# Editing a minibinder against a DUF6985 domain protein

Target, a DUF6985 domain-containing protein from an unclassified Agarivorans: MNVNDELFGCLEYDDSWIGAVSLPFFSEVREAELVIECYEGEEITELQKRSFRHLLLDPTALMSEVNDKIFAHYKESYQEYRTKFGIDARDELAPEINSTDEMISIIDLKTVFLPQAPESNMYLGIIYTCSWEPELGLGVKVVNGSIQVGTQDLVL

Starting binder, 72 residues: SEEREERLRFIAEKFPRSILLQKLAILVRNLGNPTPGERVEIRRGIRKIKYFVRFYPEVPPDVREEVEKLAQ

The target's site combined a largely nonpolar patch (V35, F113, I127 and L156, with T111 alongside) with many acidic residues, including D15, E33, E37, E133, E135 and D153. The binder's third helix placed Y51, F52 and F55 against the nonpolar surface, while R47, K50 and R54 formed salt bridges nearby. Binder residues 17–20 met the target around E133, E135 and D153.

All structures and effects on binding described here came from a predictive model, not from experiment. Each mutant was compared with the parent sequence, meaning the best design up to that point.

## S18→K/F52→Y

S18→K/F52→Y was strongly disfavored by the calculation. In the parent sequence, loop residue S18 hydrogen-bonded to the target's D153, and F52 lay against the target's L136, Q152 and L156. The mutant could not be placed reliably. A long lysine may have fitted poorly in place of serine, or the tyrosine hydroxyl may have crowded its neighbors.

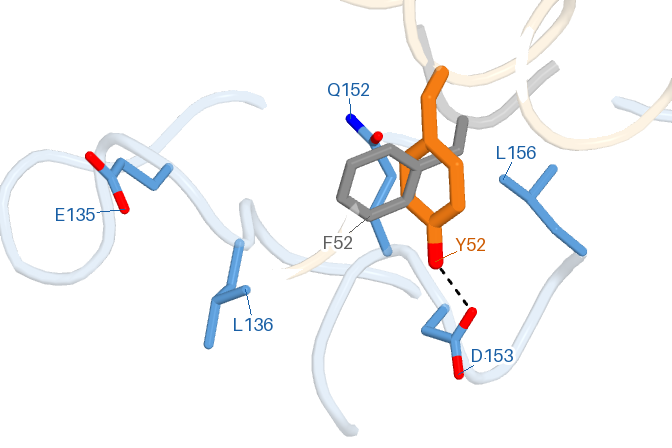
F52→Y near the target's L136, Q152 and L156, with the old side chain in gray, the new one in orange and target residues in blue. The close-ups each come from a single predicted structure, whose polar contacts are dashed; a bond that most other predictions lack is treated as absent in the text.

## F15→Y/R17→K

The calculation was indifferent to F15→Y/R17→K, and the parent sequence was kept. Like phenylalanine, Y15 only grazed the target. K17 retained the salt bridge to the target's E133 and the contact with L136, but lost the bridge to E135. Preserving the positive charge may have been enough in this loop.

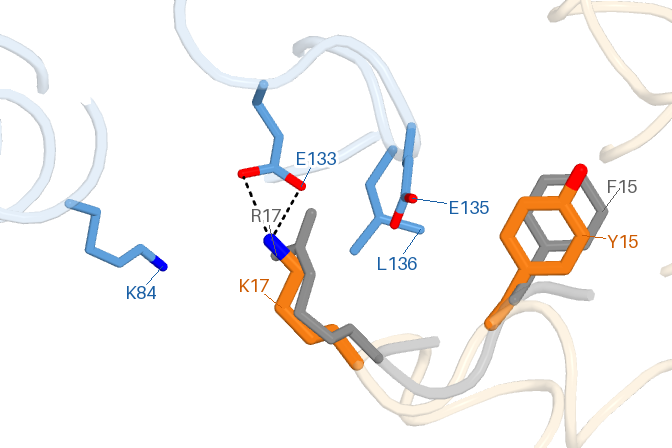
R17→K and F15→Y beside the target's K84, E133, E135 and L136.

## L20→N/F55→R

L20→N/F55→R was heavily disfavored, and no dependable complex emerged. L20, in helix 2, had rested against the target's D153 and L156, and F55 against T111, F113, I127 and L156. Both edits replaced hydrophobic side chains with polar ones, which are costly to strip of water beside a nonpolar surface. Either could have been responsible.

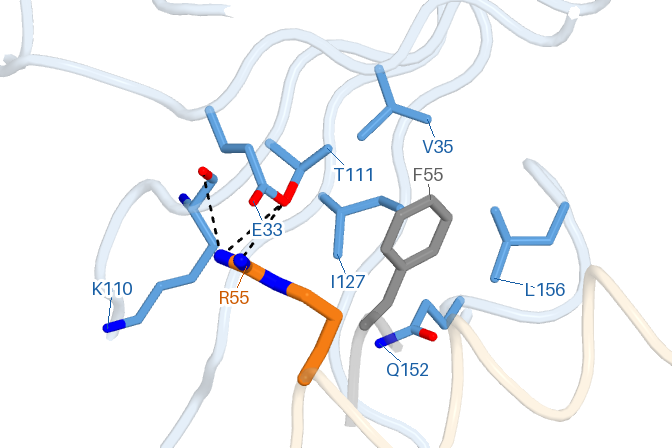
F55→R among target residues including V35, T111, I127 and L156.

## K48→A/F55→K

The calculation also came out strongly against K48→A/F55→K. The binding arrangement was uncertain, so only the old contacts offered clues. Alanine removed most of the helix 3 side chain that had touched the target's L156, while lysine again put a charge at position 55, where a ring had covered nonpolar residues.

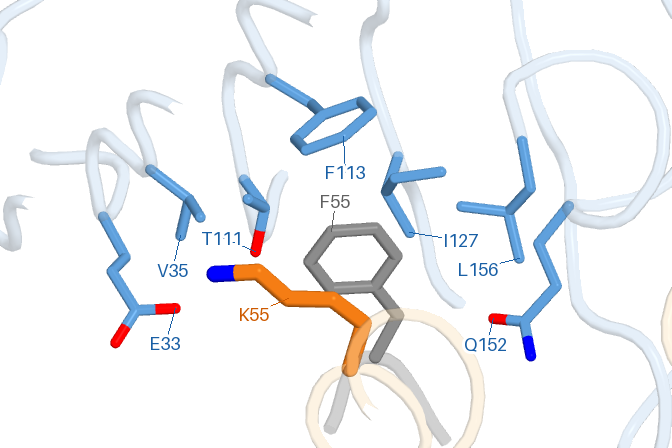
F55→K, with the mutant overlaid on the earlier design's pose, near the target's T111, F113, I127 and L156.

## F52→H/Y56→N

F52→H/Y56→N was neither favored nor disfavored, so it was not adopted. H52 exchanged phenylalanine's packing for a hydrogen bond to the target's D153. In the loop after helix 3, N56 bonded to the backbone of the target's P134 and E135, where tyrosine had simply leaned on E135. The binder's I19 and L20 lost their backbone bonds to D153. Gains and losses may have cancelled.

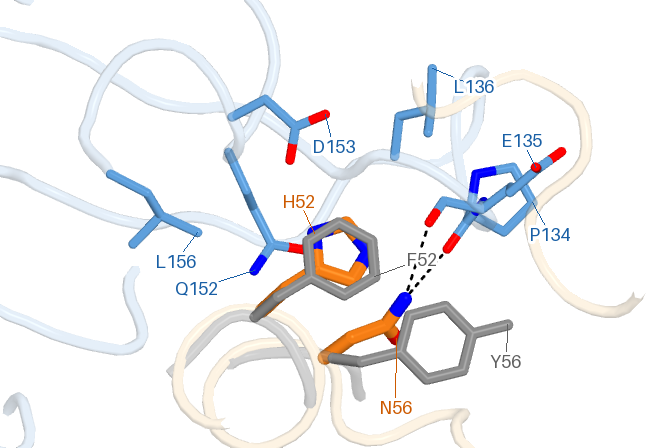
F52→H and Y56→N near the target's P134, E135, Q152 and D153.

## F52→H/F55→Y

Pairing F52→H with F55→Y was disfavored. H52 hydrogen-bonded to the target's Q152 and D153. Y55 bonded to E33 and T111 but no longer covered F113 or L156, and the binder's Y51 lost its contacts with S16, E37 and F113. The new polar interactions apparently did not make up for the disturbed aromatic packing.

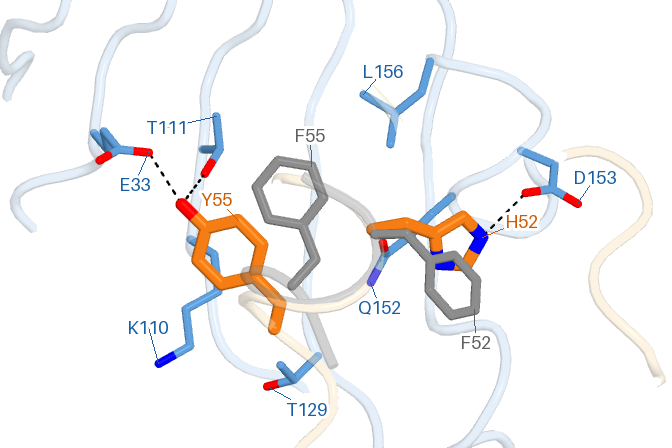
F55→Y and F52→H, with the old binder overlaid on the new pose, near the target's E33, T111, Q152 and D153.

## L20→R/F55→L

The calculation disfavored L20→R/F55→L. R20 kept leucine's contacts and added hydrogen bonds to the backbone of the target's D153 and L156. L55 still reached T111 and I127 but fell short of F113 and L156, and the binder's R47 lost its salt bridge to E37. Leucine was hydrophobic, but perhaps too small to span the patch.

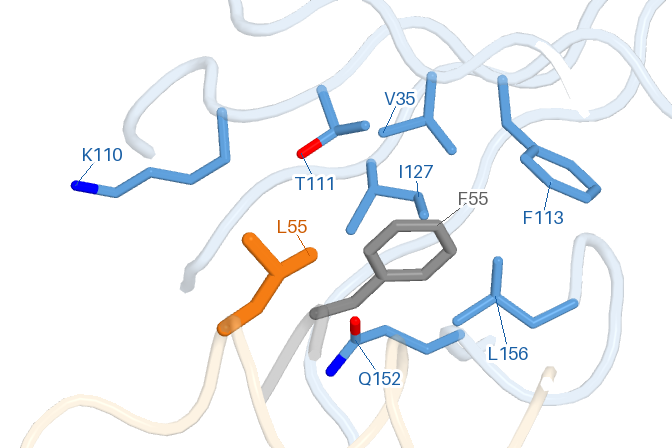
F55→L beside the target's T111, F113, I127 and L156.

## F52→S/P57→Q

F52→S/P57→Q was disfavored as well, and its placement on the target was unreliable. Serine removed the ring that had lain against the target's L136 and L156. Glutamine replaced a loop proline that had touched T129 and restricted the binder's backbone. Lost packing and a looser loop were both plausible causes.

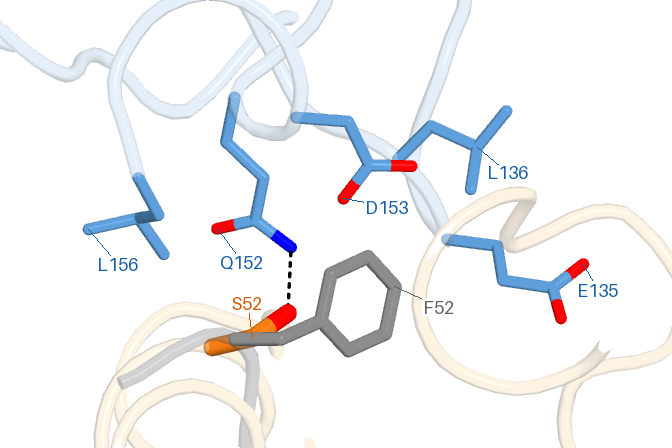
F52→S near the target's L136, Q152 and L156.

## R17→N/Y51→E

With R17→N/Y51→E, the mutant was sharply disfavored and had no trustworthy modelled orientation. R17 had paired with the target's E133 and E135. Y51 had hydrogen-bonded to S16 and rested against V35, E37 and F113. Removing a positive charge and putting a negative one near E37 probably suited this acidic site badly, as did losing the ring.

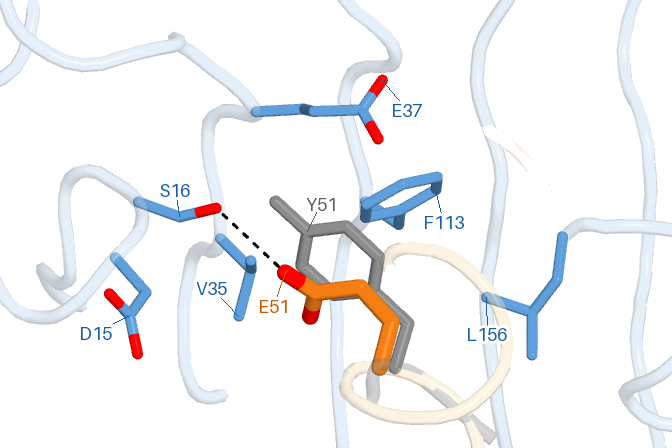
Y51→E near the target's S16, V35, E37 and F113.

## E6→R/Y56→N

E6→R/Y56→N was strongly favored by the calculation and became the parent sequence. N56 replaced tyrosine's packing with a hydrogen bond to the backbone of the target's E135, a task well suited to a short amide. Position 6, in helix 1, had no persistent target contact before or after, though its charge reversal may have complemented the acidic target from a distance. Y56→N had given no net gain alongside F52→H, so its share of this improvement remained unclear.

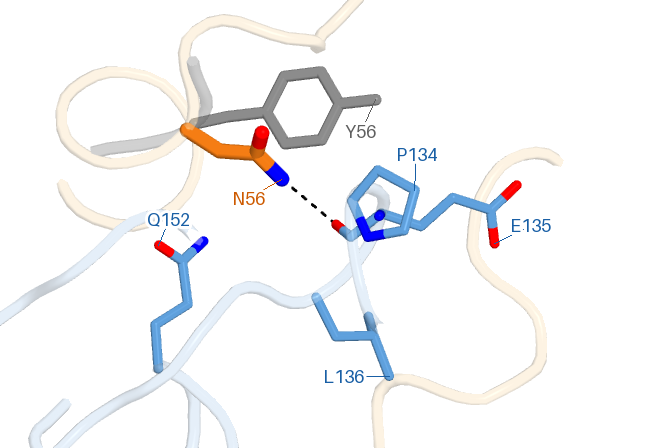
Y56→N beside the target's P134, E135, L136 and Q152.

## F55→I/P57→D

F55→I/P57→D was disfavored relative to the new parent sequence. I55 retained the target's T111 and I127 and reached Q152, but lost V35, F113 and L156. D57 traded proline's contact with T129 for a salt bridge to K110. Elsewhere, the binder's R17 lost its bridge to E135. As with leucine, a smaller side chain at 55 left part of the patch uncovered, which may have outweighed the new charge pairs.

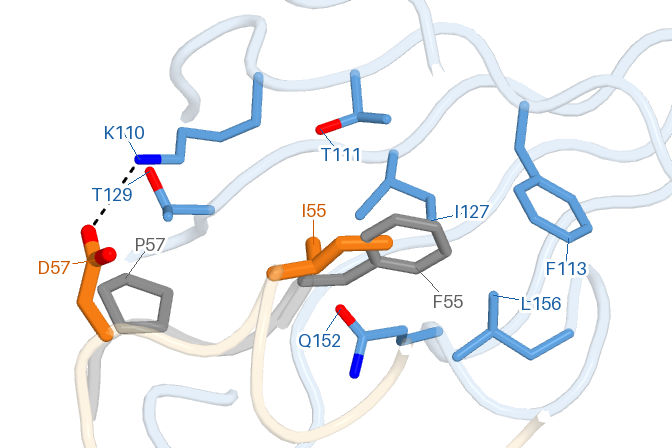
F55→I and P57→D near the target's K110, F113, I127 and T129.

## F15→M/R47→S

The calculation strongly disfavored F15→M/R47→S. From helix 3, R47 had bonded to the backbone of the target's D15, formed a salt bridge with E37 and lain against Y39. Serine, short and uncharged, only brushed E37 and Y39. M15 also made less contact with the target's E135 than phenylalanine had. Losing arginine seemed the likelier cause, although it was not tested alone.

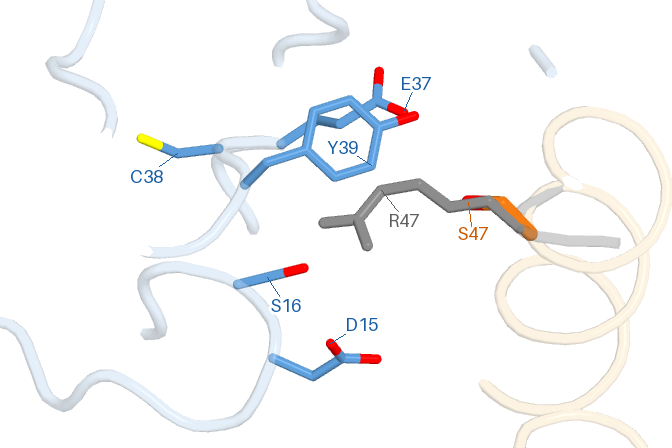
R47→S near the target's D15, E37 and Y39.

## A25→L/E58→N

A25→L/E58→N was favored, and both edits were carried forward. Loop residue E58 had rested against the target's P134, whereas N58 hydrogen-bonded to its backbone. The edit also removed a negative charge near the target's acidic loop. Position 25, in helix 2, had no lasting target contact in either form, so any contribution from leucine was presumably indirect.

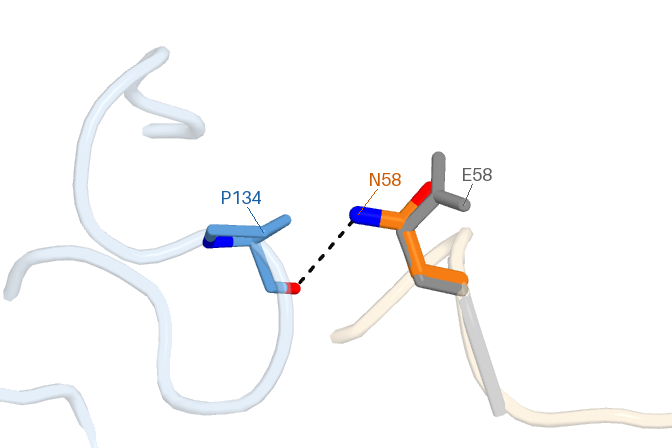
E58→N beside the target's P134.

## I19→M/F55→W

The calculation went against I19→M/F55→W. In helix 2, M19 kept the backbone hydrogen bond to the target's D153. W55 covered much of the same patch as phenylalanine but lost V35, while the neighboring F52 lost its contact with the target's L156 and its backbone bond to Q152. The larger ring may have nudged helix 3 out of its earlier fit.

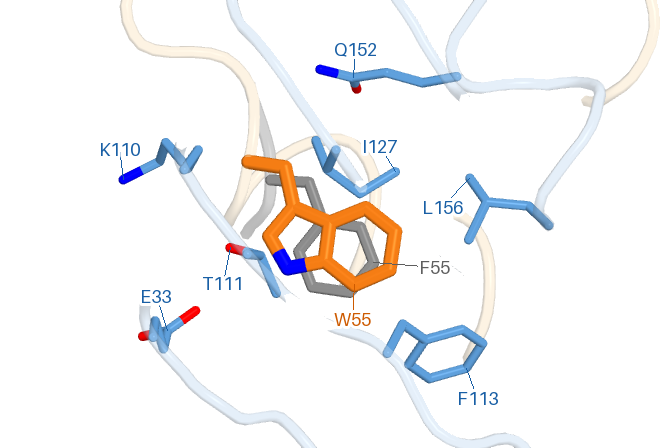
F55→W among the target's T111, F113, I127 and L156.

## R17→N/Y51→R

R17→N/Y51→R was disfavored by a wide margin. N17 lost the salt bridges to the target's E133 and E135. R51 paired with E37 and still touched F113, but gave up the hydrogen bond to S16 and the packing against V35 and L156. The binder's R47, meanwhile, switched from E37 to D15 and E40. Charge complementarity at 51 was thus not enough to offset the combined losses.

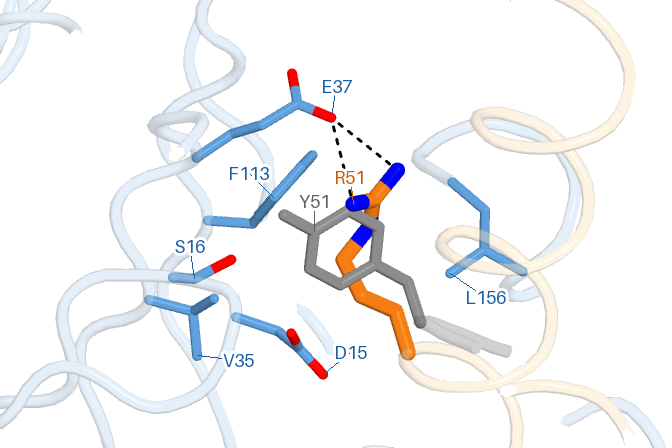
Y51→R near the target's S16, V35, E37 and F113.

## R17→M/L20→I

The mutant R17→M/L20→I was disfavored. Methionine offered length without charge, forming no salt bridges and making only glancing contact with the target's L136 and D153. I20 still lay against D153 and L156 but lost its backbone hydrogen bond. Together with the lysine and asparagine mutants, this suggested a preference for positive charge at 17.

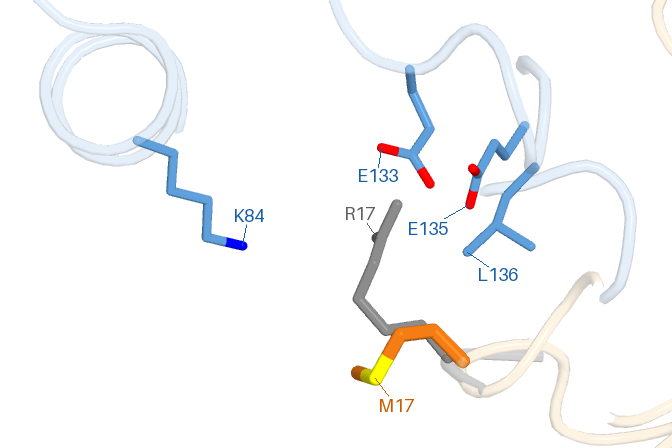
R17→M near the target's K84, E133, E135 and L136.

## I19→M/F55→L

I19→M/F55→L was strongly disfavored. M19 again preserved the backbone bond to the target's D153. L55 touched only T111 and I127, leaving V35, F113 and L156, and the binder's R47 lost its bridge to E37. This mutant differed from I19→M/F55→W only at 55 and fared worse, so in this background the calculation preferred the large ring to leucine, probably for its wider coverage.

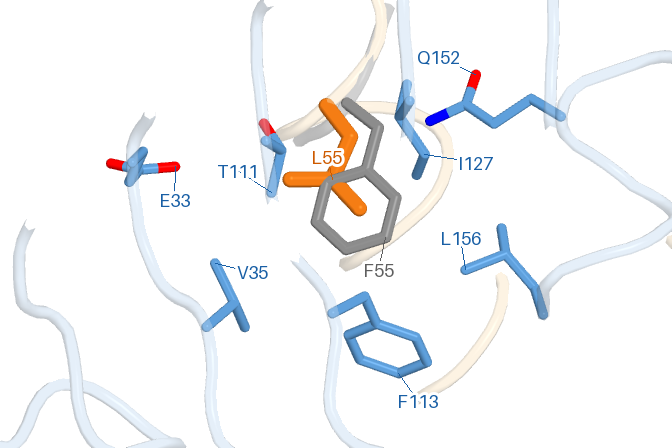
F55→L near the target's V35, T111, F113, I127 and L156.

## N56→A/P57→G

The calculation disfavored N56→A/P57→G. Alanine could not reproduce the hydrogen bond to the backbone of the target's E135, and glycine lost the contact with T129. The binder's N58 also lost its bond to P134, and R17 its bridge to E135. A more flexible loop with fewer anchors may explain why the losses spread beyond the edited positions.

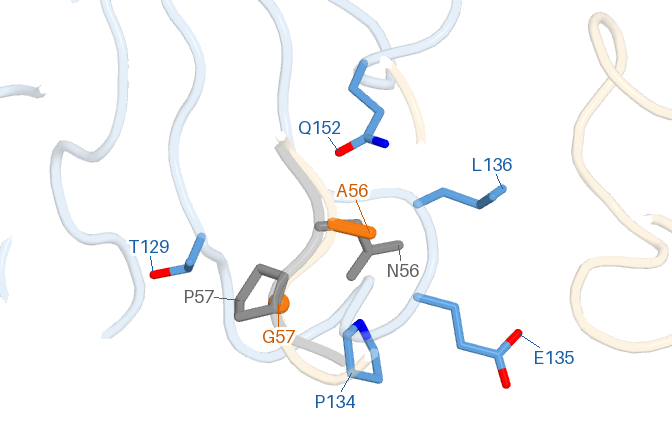
N56→A and P57→G near the target's T129, P134 and E135.

## F15→Y/L21→P

F15→Y/L21→P was favored and became the parent sequence. Y15 rested against the target's E135 as phenylalanine had, and position 21 made no consistent target contact before or after. Proline near the start of helix 2 may have adjusted the local backbone: I19 settled against the target's D153, while L20 lost its backbone bond there. R47 gained a hydrogen bond to S16 and R54 a salt bridge to D14, but F52 lost contact with L156. These mixed changes did not clearly explain the gain.

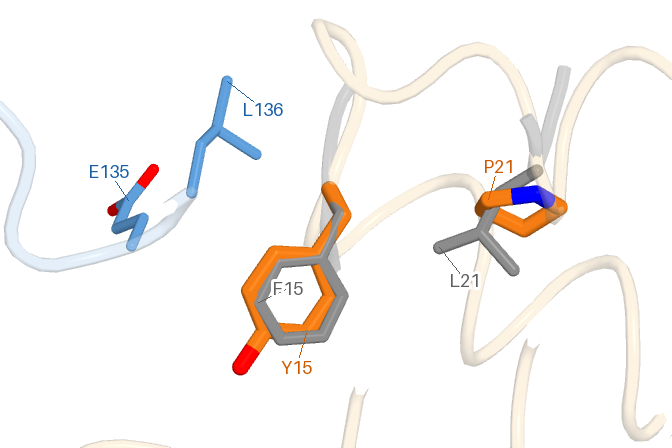
F15→Y and L21→P, with the target's E135 and L136.

## The resulting design

The best design overall: SEERERRLRFIAEKYPRSILPQKLLILVRNLGNPTPGERVEIRRGIRKIKYFVRFNPNVPPDVREEVEKLAQ

It carried E6→R/F15→Y/L21→P/A25→L/Y56→N/E58→N. The calculation strongly favored it over the starting binder, and its interface was predicted with confidence.

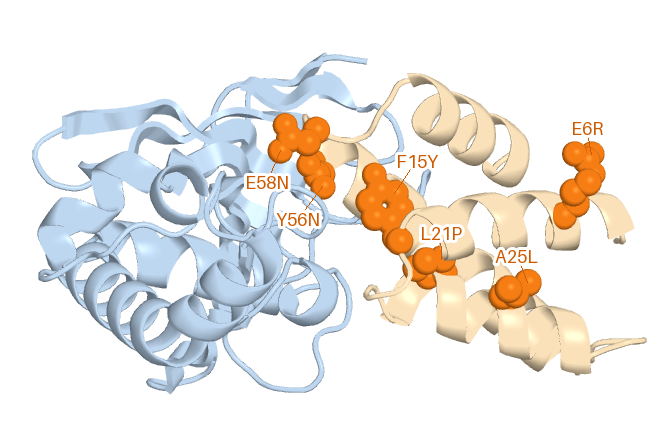
The whole final complex, with the target in pale blue, the binder in pale orange and the side chains that differ from the start as orange spheres.

## What the target wants from a binder

Because edits came in pairs, these preferences are inferences. The predictions favored an aromatic center on the binder's helix 3. F55 spanned the target's V35, T111, F113, I127 and L156, and every mutant that replaced it was disfavored, whether with a charged, aliphatic or other aromatic residue. Y51 combined nonpolar packing with a hydrogen bond to the target's S16. F52 rested against L136, and histidine there was tolerated in only one pairing.

Around that center, the predictions favored positive charge facing the target's acids: arginine or possibly lysine at binder position 17 for E133, and R47 for E37. The binder's K50 and R54, never edited, paired with D15 and with D14 and E33. Binder residues 18–20 held the target's D153, with L20 and K48 touching L156. In the loop after helix 3, the favored arrangement was asparagines at 56 and 58, bonded to the target's backbone at E135 and P134, with P57 between them against T129.

The predictions argued against burying charge at binder positions 51 or 55, shrinking the central rings, neutralizing 17 or 47, and loosening the 56–58 loop. New hydrogen bonds and salt bridges did not rescue mutants that gave up the central packing.